Designing a minibinder against a winged helix-turn-helix regulator

A protein surface that mixes oily side chains with hydroxyl groups and charges poses a problem of balance: a binder gains by covering nonpolar atoms but pays for any polar group it takes out of water without supplying a partner. The surface here is a largely helical site on a winged helix-turn-helix transcriptional regulator from Roseobacteraceae.

The target sequence is: MSTDQTIARSFNALAHPRRVRLFRLLIETPERGTSVTALQIATGFEKAALLHHLTVMERAGLITRRRRGSSVAQAITPGPLAAAMAEVTSLTRSATPAVRAV

The starting minibinder, 94 residues long, is: SLKDAIIDLFIFLIFILVFLITYYMKMYKANGGDKEIEAMIKKLKKQLKENFNNIKAAGGLSDDEVKKKLEDAAKSSDGAPTLDDVDFVMKIVQ

The predicted pose of the binder on its target:
């Protein structure tokens, strides 16, 4: 997968209001994570929709899923998103004169 | 317009930076002031300032005009970014 596809996947993970809501919930327990059941209760999302959004975030590397007994907890792993942000910020420094001219 | 699309991109990047900074600030508190986490927070705040300045440059805007754009974006987003996030941005860039 190209560097551009990796960057796009990282930003796509948070390009949806429901995934931003999930991210906000997940940062409250950053080390232990949060179970699917707890996220359902907090959001009221239908389970299929919740699992879809978590899958998008997981494929982007924004969350890691861990087994905790009979449940699965989601914990934020922000490294890929932070790296994508650094890359995009670096590109805007290189392109700042062109951006200003548009 | 292309200019408006570019400004919207920087607004999106700013809110992502707020979320990342918030995450690392919670991790910093949880880990008793880890210096690597502190360095990441400083790096992210610098990136946020750069993106804020890019909006100003692209739009020829004052700080208050950029604040207004951020507030409008937060109001239209089903509450995902909030007005408190905008206040946080303004504290970082000032």
């Amino acid at each position: 997968m190209s560097t551009d596809q990796t960057i796009a996947r990282s930003f796509n993970a948070l390009a949806h209001p429901r995934r931003v809501r999930l991210f906000r919930l997940l940062i409250e327990t950053p080390e232990r994570g949060t179970s699917v059941t707890a996220l359902q209760i907090a959001t009221g999302f239908e389970k299929a929709a919740l699992l879809h959004h978590l899958t998008v975030m997981e494929r982007a590397g924004l969350i890691t899923r861990r087994r905790r007994g009979s449940s699965v907890a989601q914990a934020i792993t922000p490294g890929p998103l932070a790296a994508a942000m650094a890359e995009v910020t670096s590109l805007t420094r290189s392109a700042t004169p062109a951006v200003r001219a548009v | 317009s292309l200019k408006d699309a570019i400004i919207d991109l920087f607004i999106f990047l700013i809110f992502i930076l707020v979320f990342l900074i918030t995450y690392y600030m919670k991790m910093y508190k949880a880990n008793g002031g880890d210096k690597e986490i502190e360095a990441m927070i400083k790096k992210l705040k610098k990136q946020l300032k750069e993106n804020f300045n890019n909006i100003k440059a692209a739009g020829g805007l004052s700080d208050d005009e950029v604040k207004k754009k951020l507030e409008d974006a937060a109001k239209s987003s089903d509450g995902a970014p909030t007005l408190d996030d905008v206040d946080f941005v303004m504290k970082i860039v000032q």

All structures and outcomes here are computed predictions, untested by experiment. Each step makes several changes to the template, meaning the best binder so far, and is compared with it.

Step 1 makes Ile6Val, Leu13Asn and Ala58Val, and the design ranks far worse. In the template, Leu13 on the first helix lies against target Phe11, Met85 and Val88, while Ile6 and Ala58 sit near the target's C-terminal end. The variant cannot be placed reliably, so its contacts are unknown. Putting a polar amide into an oily patch is the likeliest cause.

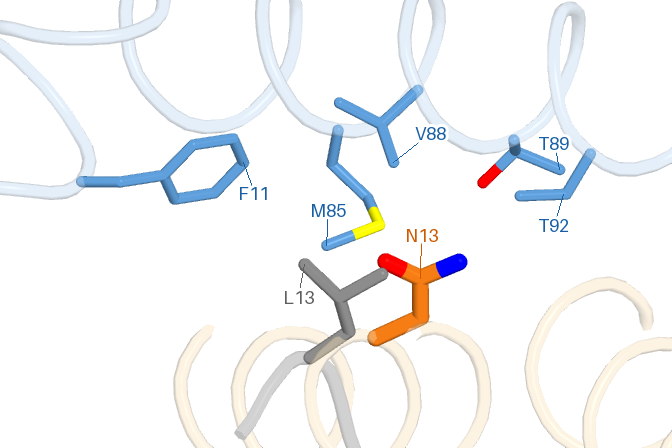
Leu13Asn is shown near target Phe11, Met85 and Val88, with the old side chain gray, the new one orange and target residues blue. In every panel, a dashed line is a polar contact in that particular model; only those that persist from model to model count as bonds in the text.

Step 2 tries Leu13Ile, Lys26Tyr and Ser77Tyr, and predicted affinity decreases sharply. Binder Ile13 keeps the same neighbours as leucine, and Tyr77, in a loop, reaches target Val20. Tyr26 rests on target Glu28 and Pro30 but cannot replace lysine's salt bridge to Glu28, and the start of the first helix loses touch with target Val99 and Val102. Those losses may matter, as may isoleucine's different branching.

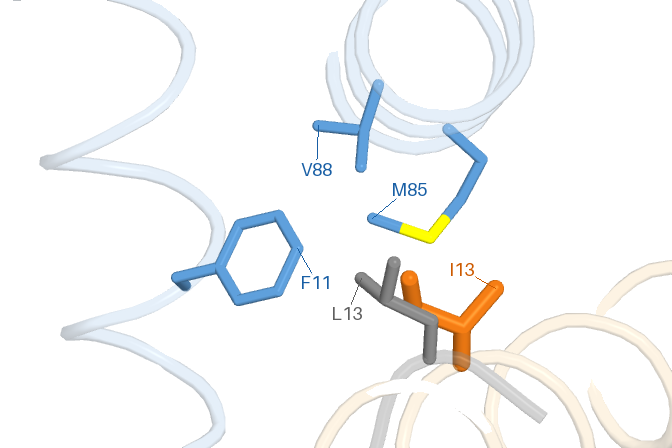
Leu13Ile is shown with target Phe11, Met85 and Val88.

Step 3 brings in Phe10Tyr, Ala30Leu and Ala58Val, and the modelled interaction gets stronger. Binder Tyr10 still lies on target Thr92, and it exchanges contact with Val99 for a hydrogen bond to Thr96. Where the alanines only grazed the target, Leu30 now meets its Pro30 and Val58 its Val99. Binder Asn54 also gains a hydrogen bond to Thr96. The new polar pairing and added coverage plausibly outweigh contacts lost at target Arg100 and Val102. This design becomes the template.

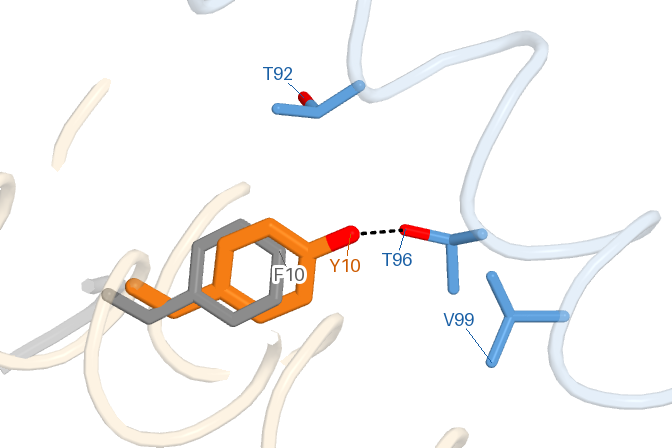
Phe10Tyr is shown with target Thr92, Thr96 and Val99.

Step 4 pairs Phe19Leu with Asn51Gln, and predicted affinity increases. The smaller Leu19 gives up target Leu14 but stays against Val20, Phe23 and Arg24. On the binder's second helix, Gln51 keeps the hydrogen bond to target Thr89 and adds one to Thr92, probably because its extra methylene extends the amide's reach. Either change could be responsible, and both pass into the template.

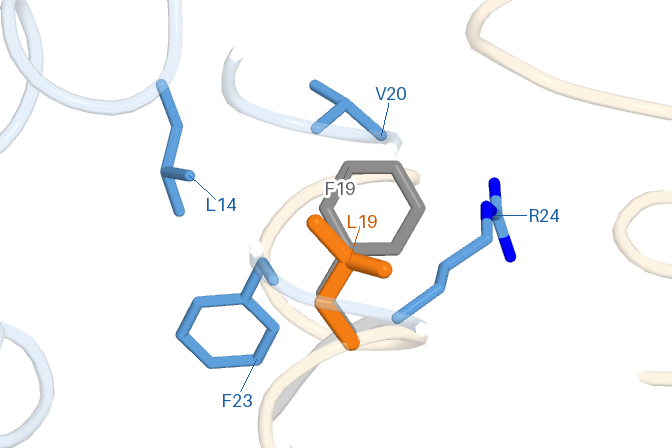
Phe19Leu is shown with target Leu14, Val20, Phe23 and Arg24.

With Tyr10Phe, Met27Gln and Leu30Ala, step 5 ranks worse. Lacking a hydroxyl, binder Phe10 cannot hydrogen bond to target Thr96. Ala30 falls short of target Pro30, and Gln27 loses methionine's contact with target Glu31. This supports the reading of step 3, although the change at position 27 prevents a clean test. The template stays as it is.

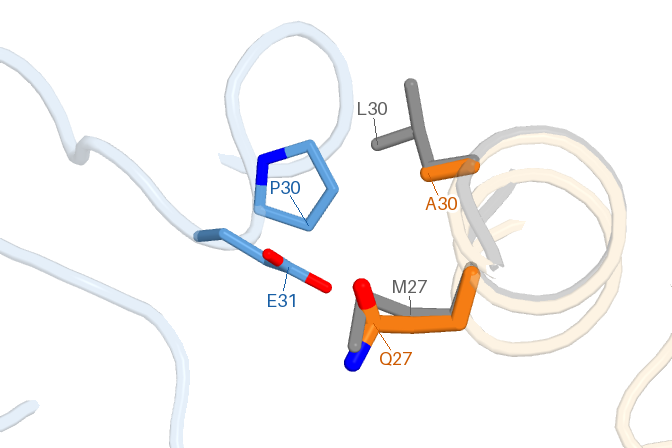
Met27Gln and Leu30Ala are shown with target Pro30 and Glu31.

Step 6 makes Tyr23Ile and Lys26Leu, and the design ranks far worse. The template's Tyr23 spans target Ile27, Pro30, Ile76 and Pro78, and its Lys26 pairs with target Glu28. No trustworthy complex emerges for the variant. Presumably isoleucine cannot cover what the broad ring does, and leucine offers the carboxylate no opposite charge.

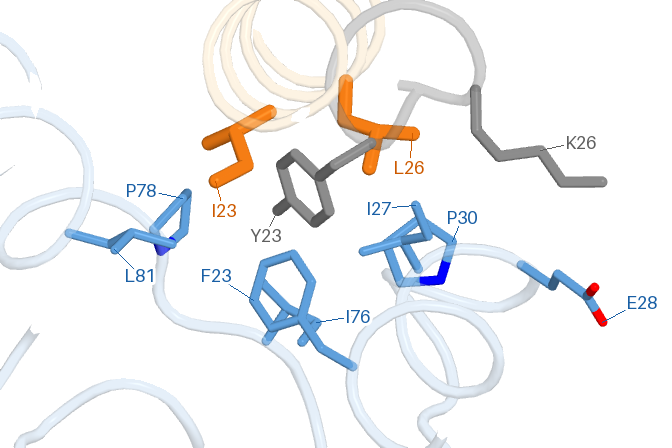
Tyr23Ile and Lys26Leu are shown with target Ile27, Glu28, Pro30, Ile76 and Pro78.

In step 7, Phe12Asn and Ile16Glu make the modelled interaction weaker. Binder Phe12 covers target Phe11 and Ala15, whereas Asn12 finds no lasting partner. Ile16 sits among target Phe11, Leu14, Leu81 and Met85, of which Glu16 retains only Phe11. Both new side chains favor water, so the likely cost is poorer burial of this nonpolar patch.

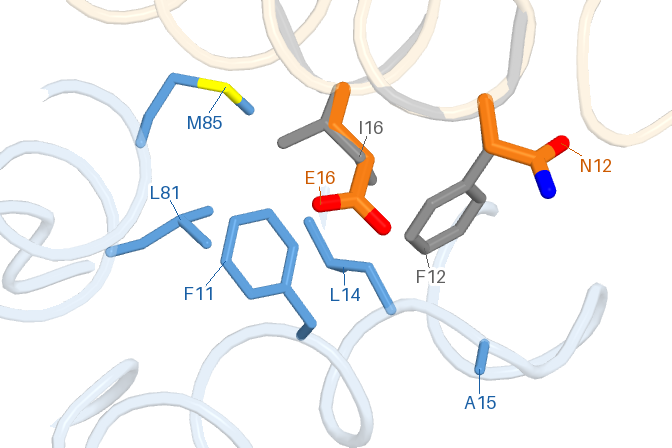
Ile16Glu and Phe12Asn are shown with target Phe11, Leu14, Ala15, Leu81 and Met85.

Step 8 introduces Ile16Tyr, Leu17Tyr and Leu19Tyr, and it ranks far worse. In the template, Ile16 and Leu17 share target Met85, and Leu19 lies by target Val20 and Phe23. The variant's placement is too uncertain to give contacts. Bulky rings with polar tips may simply crowd a region that smaller aliphatic side chains already fill.

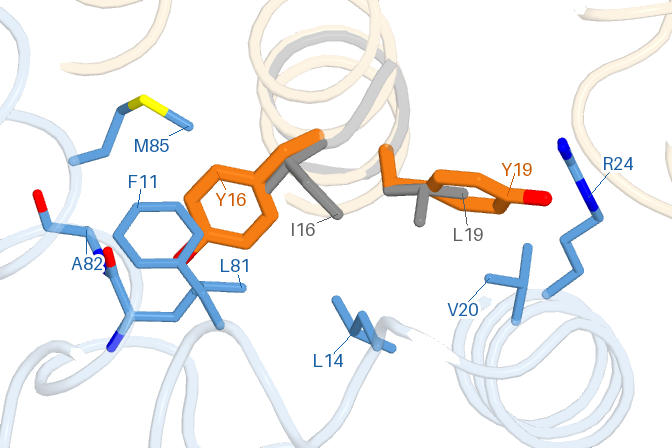
Ile16Tyr and Leu19Tyr are shown with the variant laid onto the template's pose, near target Phe11, Leu14, Val20, Arg24, Leu81 and Met85.

Step 9 combines Lys26Met, Gln47His and Asp85Gly, and predicted affinity decreases greatly. Binder Met26 touches target Pro30 but loses the salt bridge to Glu28, while Gly85, in the fourth helix, loses the one to target Arg24. His47 rests on target Thr89 as glutamine does. The missing charge pairs are the natural explanation, though glycine may also loosen its helix.

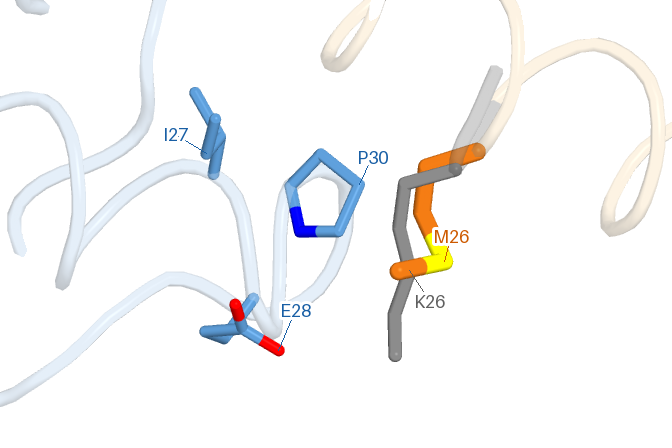
Lys26Met is shown with target Ile27, Glu28 and Pro30.

Ile16Phe and Ala80Phe make up step 10, which ranks worse. Binder Phe16 keeps target Phe11 and Leu14 but loses Leu81 and Met85. In the binder's loop, Phe80 lies against target Val20 and Arg24, without alanine's contact with Pro17 or its backbone hydrogen bond to Arg24. Both positions remain nonpolar, which suggests that shape matters as well as oiliness.

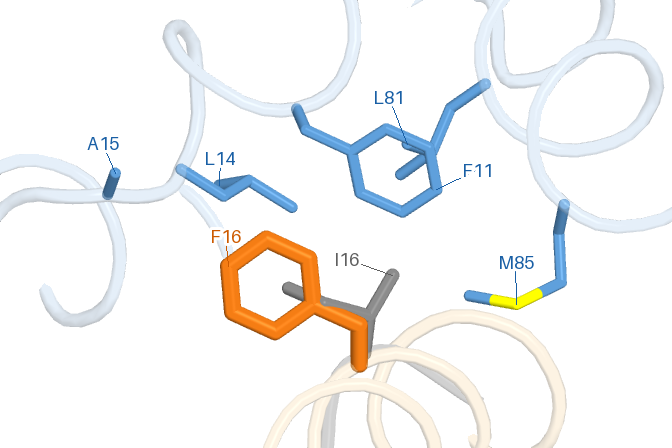
Ile16Phe is shown with target Phe11, Leu14, Leu81 and Met85.

Step 11 makes Leu13Glu, Gln51Asn and Thr82Asp, and the modelled interaction gets much weaker. Binder Glu13 loses target Phe11 and holds a carboxylate beside Met85 and Val88, where shedding water is probably costly. The shorter Asn51 no longer hydrogen bonds to target Thr89 or Thr92. Binder position 82 only brushes target Arg24 in either form, making it a less likely cause.

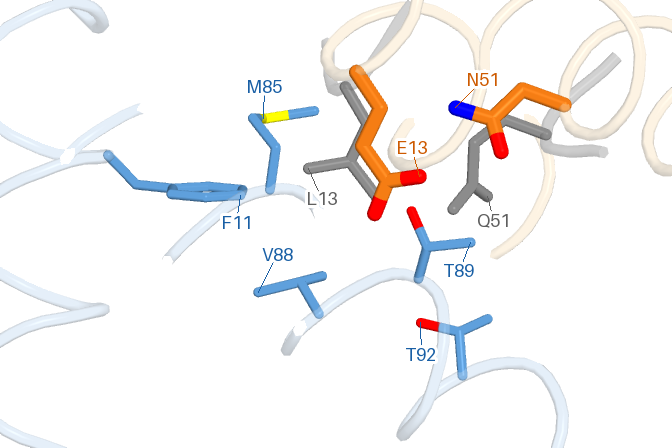
Leu13Glu and Gln51Asn are shown with target Phe11, Met85, Val88, Thr89 and Thr92.

After Leu20Gly, Met27Gln and Asn54Phe in step 12, the design ranks far worse. Binder Gly20 has no side chain to meet target Leu81, and Gln27 again loses target Glu31. Phe54 lies on target Ala95 and Thr96 but forfeits asparagine's hydrogen bond. The binder shifts on the target, perhaps in response to bulk removed in one place and added in another, and its new contacts evidently do not compensate.

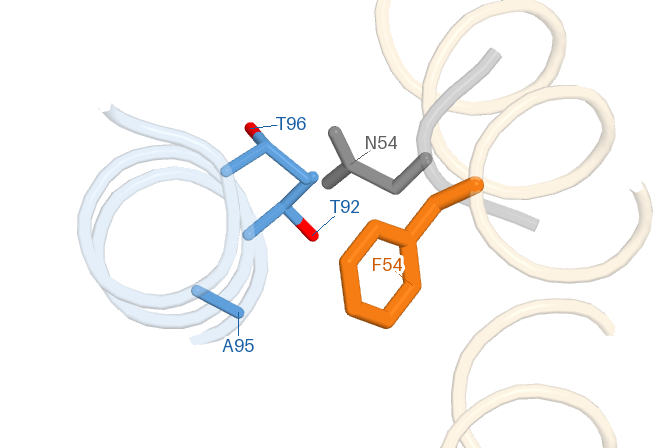
Asn54Phe is shown with target Thr92, Ala95 and Thr96.

Step 13 tries Leu17Lys and Leu20Ile, and predicted affinity decreases steeply. Binder Lys17 remains on target Met85 and even hydrogen bonds to Thr89, while Ile20 keeps target Leu81. Some outlying contacts disappear, but the contacts alone do not explain so large a drop. Partial burial of lysine's charge is one possibility.

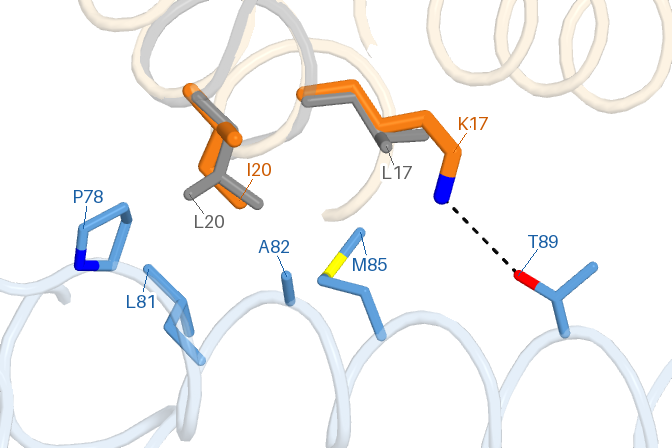
Leu20Ile and Leu17Lys are shown with target Leu81, Met85 and Thr89.

In step 14, Phe12Tyr, Leu19Asn and Glu50Ile leave the modelled interaction much weaker. Binder Tyr12 loses target Phe11 and Ala15 and only skims Leu14. Asn19 gains a hydrogen bond to target Arg24 but lets go of Val20, and Ile50 trades the salt bridge with target Arg93 for contact with Thr89. The new hydrogen bond seems poor payment for the lost packing and charge pairing.

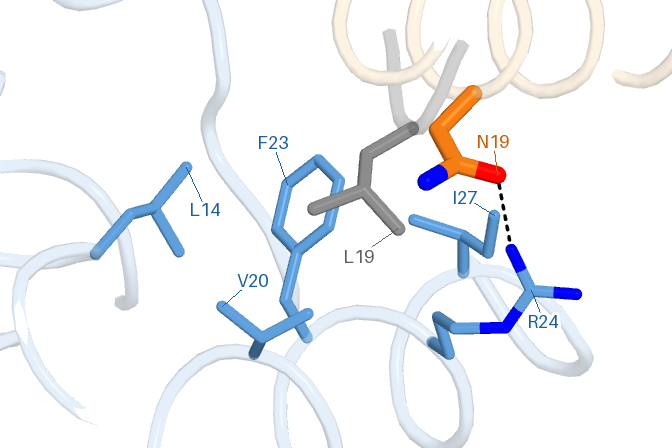
Leu19Asn is shown with target Val20, Phe23 and Arg24.

Step 15 makes Lys43Ser, Val58Ala and Pro81Val, and predicted affinity is essentially unchanged, so the template is kept. Binder Lys43 and Pro81 hardly engage the target, and neither do their replacements. Ala58 loses target Val99 at no evident cost, which suggests that valine here contributes little to the gain in step 3.

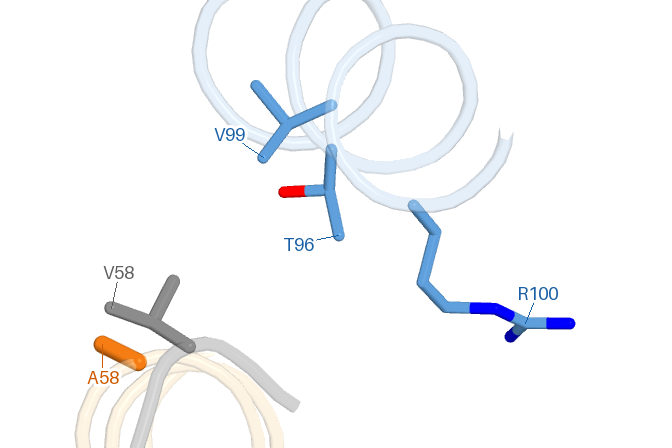
Val58Ala is shown with target Thr96, Val99 and Arg100.

With Ile16Ala, Gln47Asn and Glu50Thr, step 16 ranks worse. Binder Ala16 reaches only target Met85, and Thr50 cannot form the salt bridge to target Arg93. Asn47 adds hydrogen bonds to target Thr89 and the backbone of Met85, but those from binder Tyr10 to Thr96 and from binder Gln51 to Thr92 are lost. An underfilled patch and the missing charge pair may both contribute.

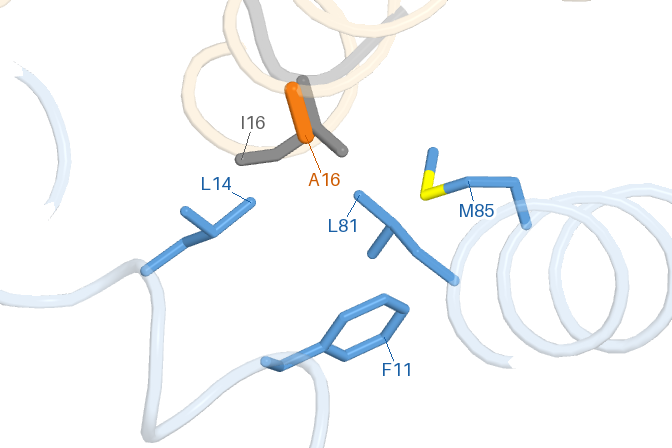
Ile16Ala is shown with target Phe11, Leu14, Leu81 and Met85.

The best design overall is the template from step 4, carrying Phe10Tyr, Phe19Leu, Ala30Leu, Asn51Gln and Ala58Val. It ranks far better than the starting binder, and its interface is predicted with confidence.

Its sequence is: SLKDAIIDLYIFLIFILVLLITYYMKMYKLNGGDKEIEAMIKKLKKQLKEQFNNIKAVGGLSDDEVKKKLEDAAKSSDGAPTLDDVDFVMKIVQ

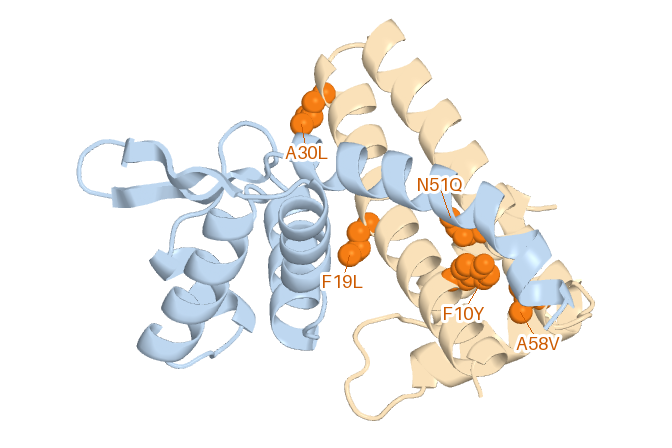
The whole final complex is shown with the target pale blue, the binder pale orange and the side chains that differ from the start as orange spheres.

Because the changes come in groups, the preference at any single position is an inference. The predictions favor a nonpolar face on the binder's first helix, with Phe12, Leu13, Ile16, Leu17 and Leu20 covering the patch around target Phe11, Leu81 and Met85. Binder Leu19 extends this face to target Val20 and Phe23, and the Tyr23 ring and Leu30 carry it to target Pro30. Designs that put charges or amides into the central patch, or greatly alter side-chain size there, rank worse.

Around that core, the predictions favor polar groups that reach a partner: binder Tyr10 and Asn54 for target Thr96, and binder Gln51 for target Thr89 and Thr92. They also favor opposite charges, with binder Lys26, Glu50 and Asp85 facing target Glu28, Arg93 and Arg24 respectively. Binder positions 43, 58 and 81 appear tolerant. By these predictions, the things to avoid are polar groups in the oily core, a core that is crowded or hollowed out, and the loss of the salt bridges at its rim.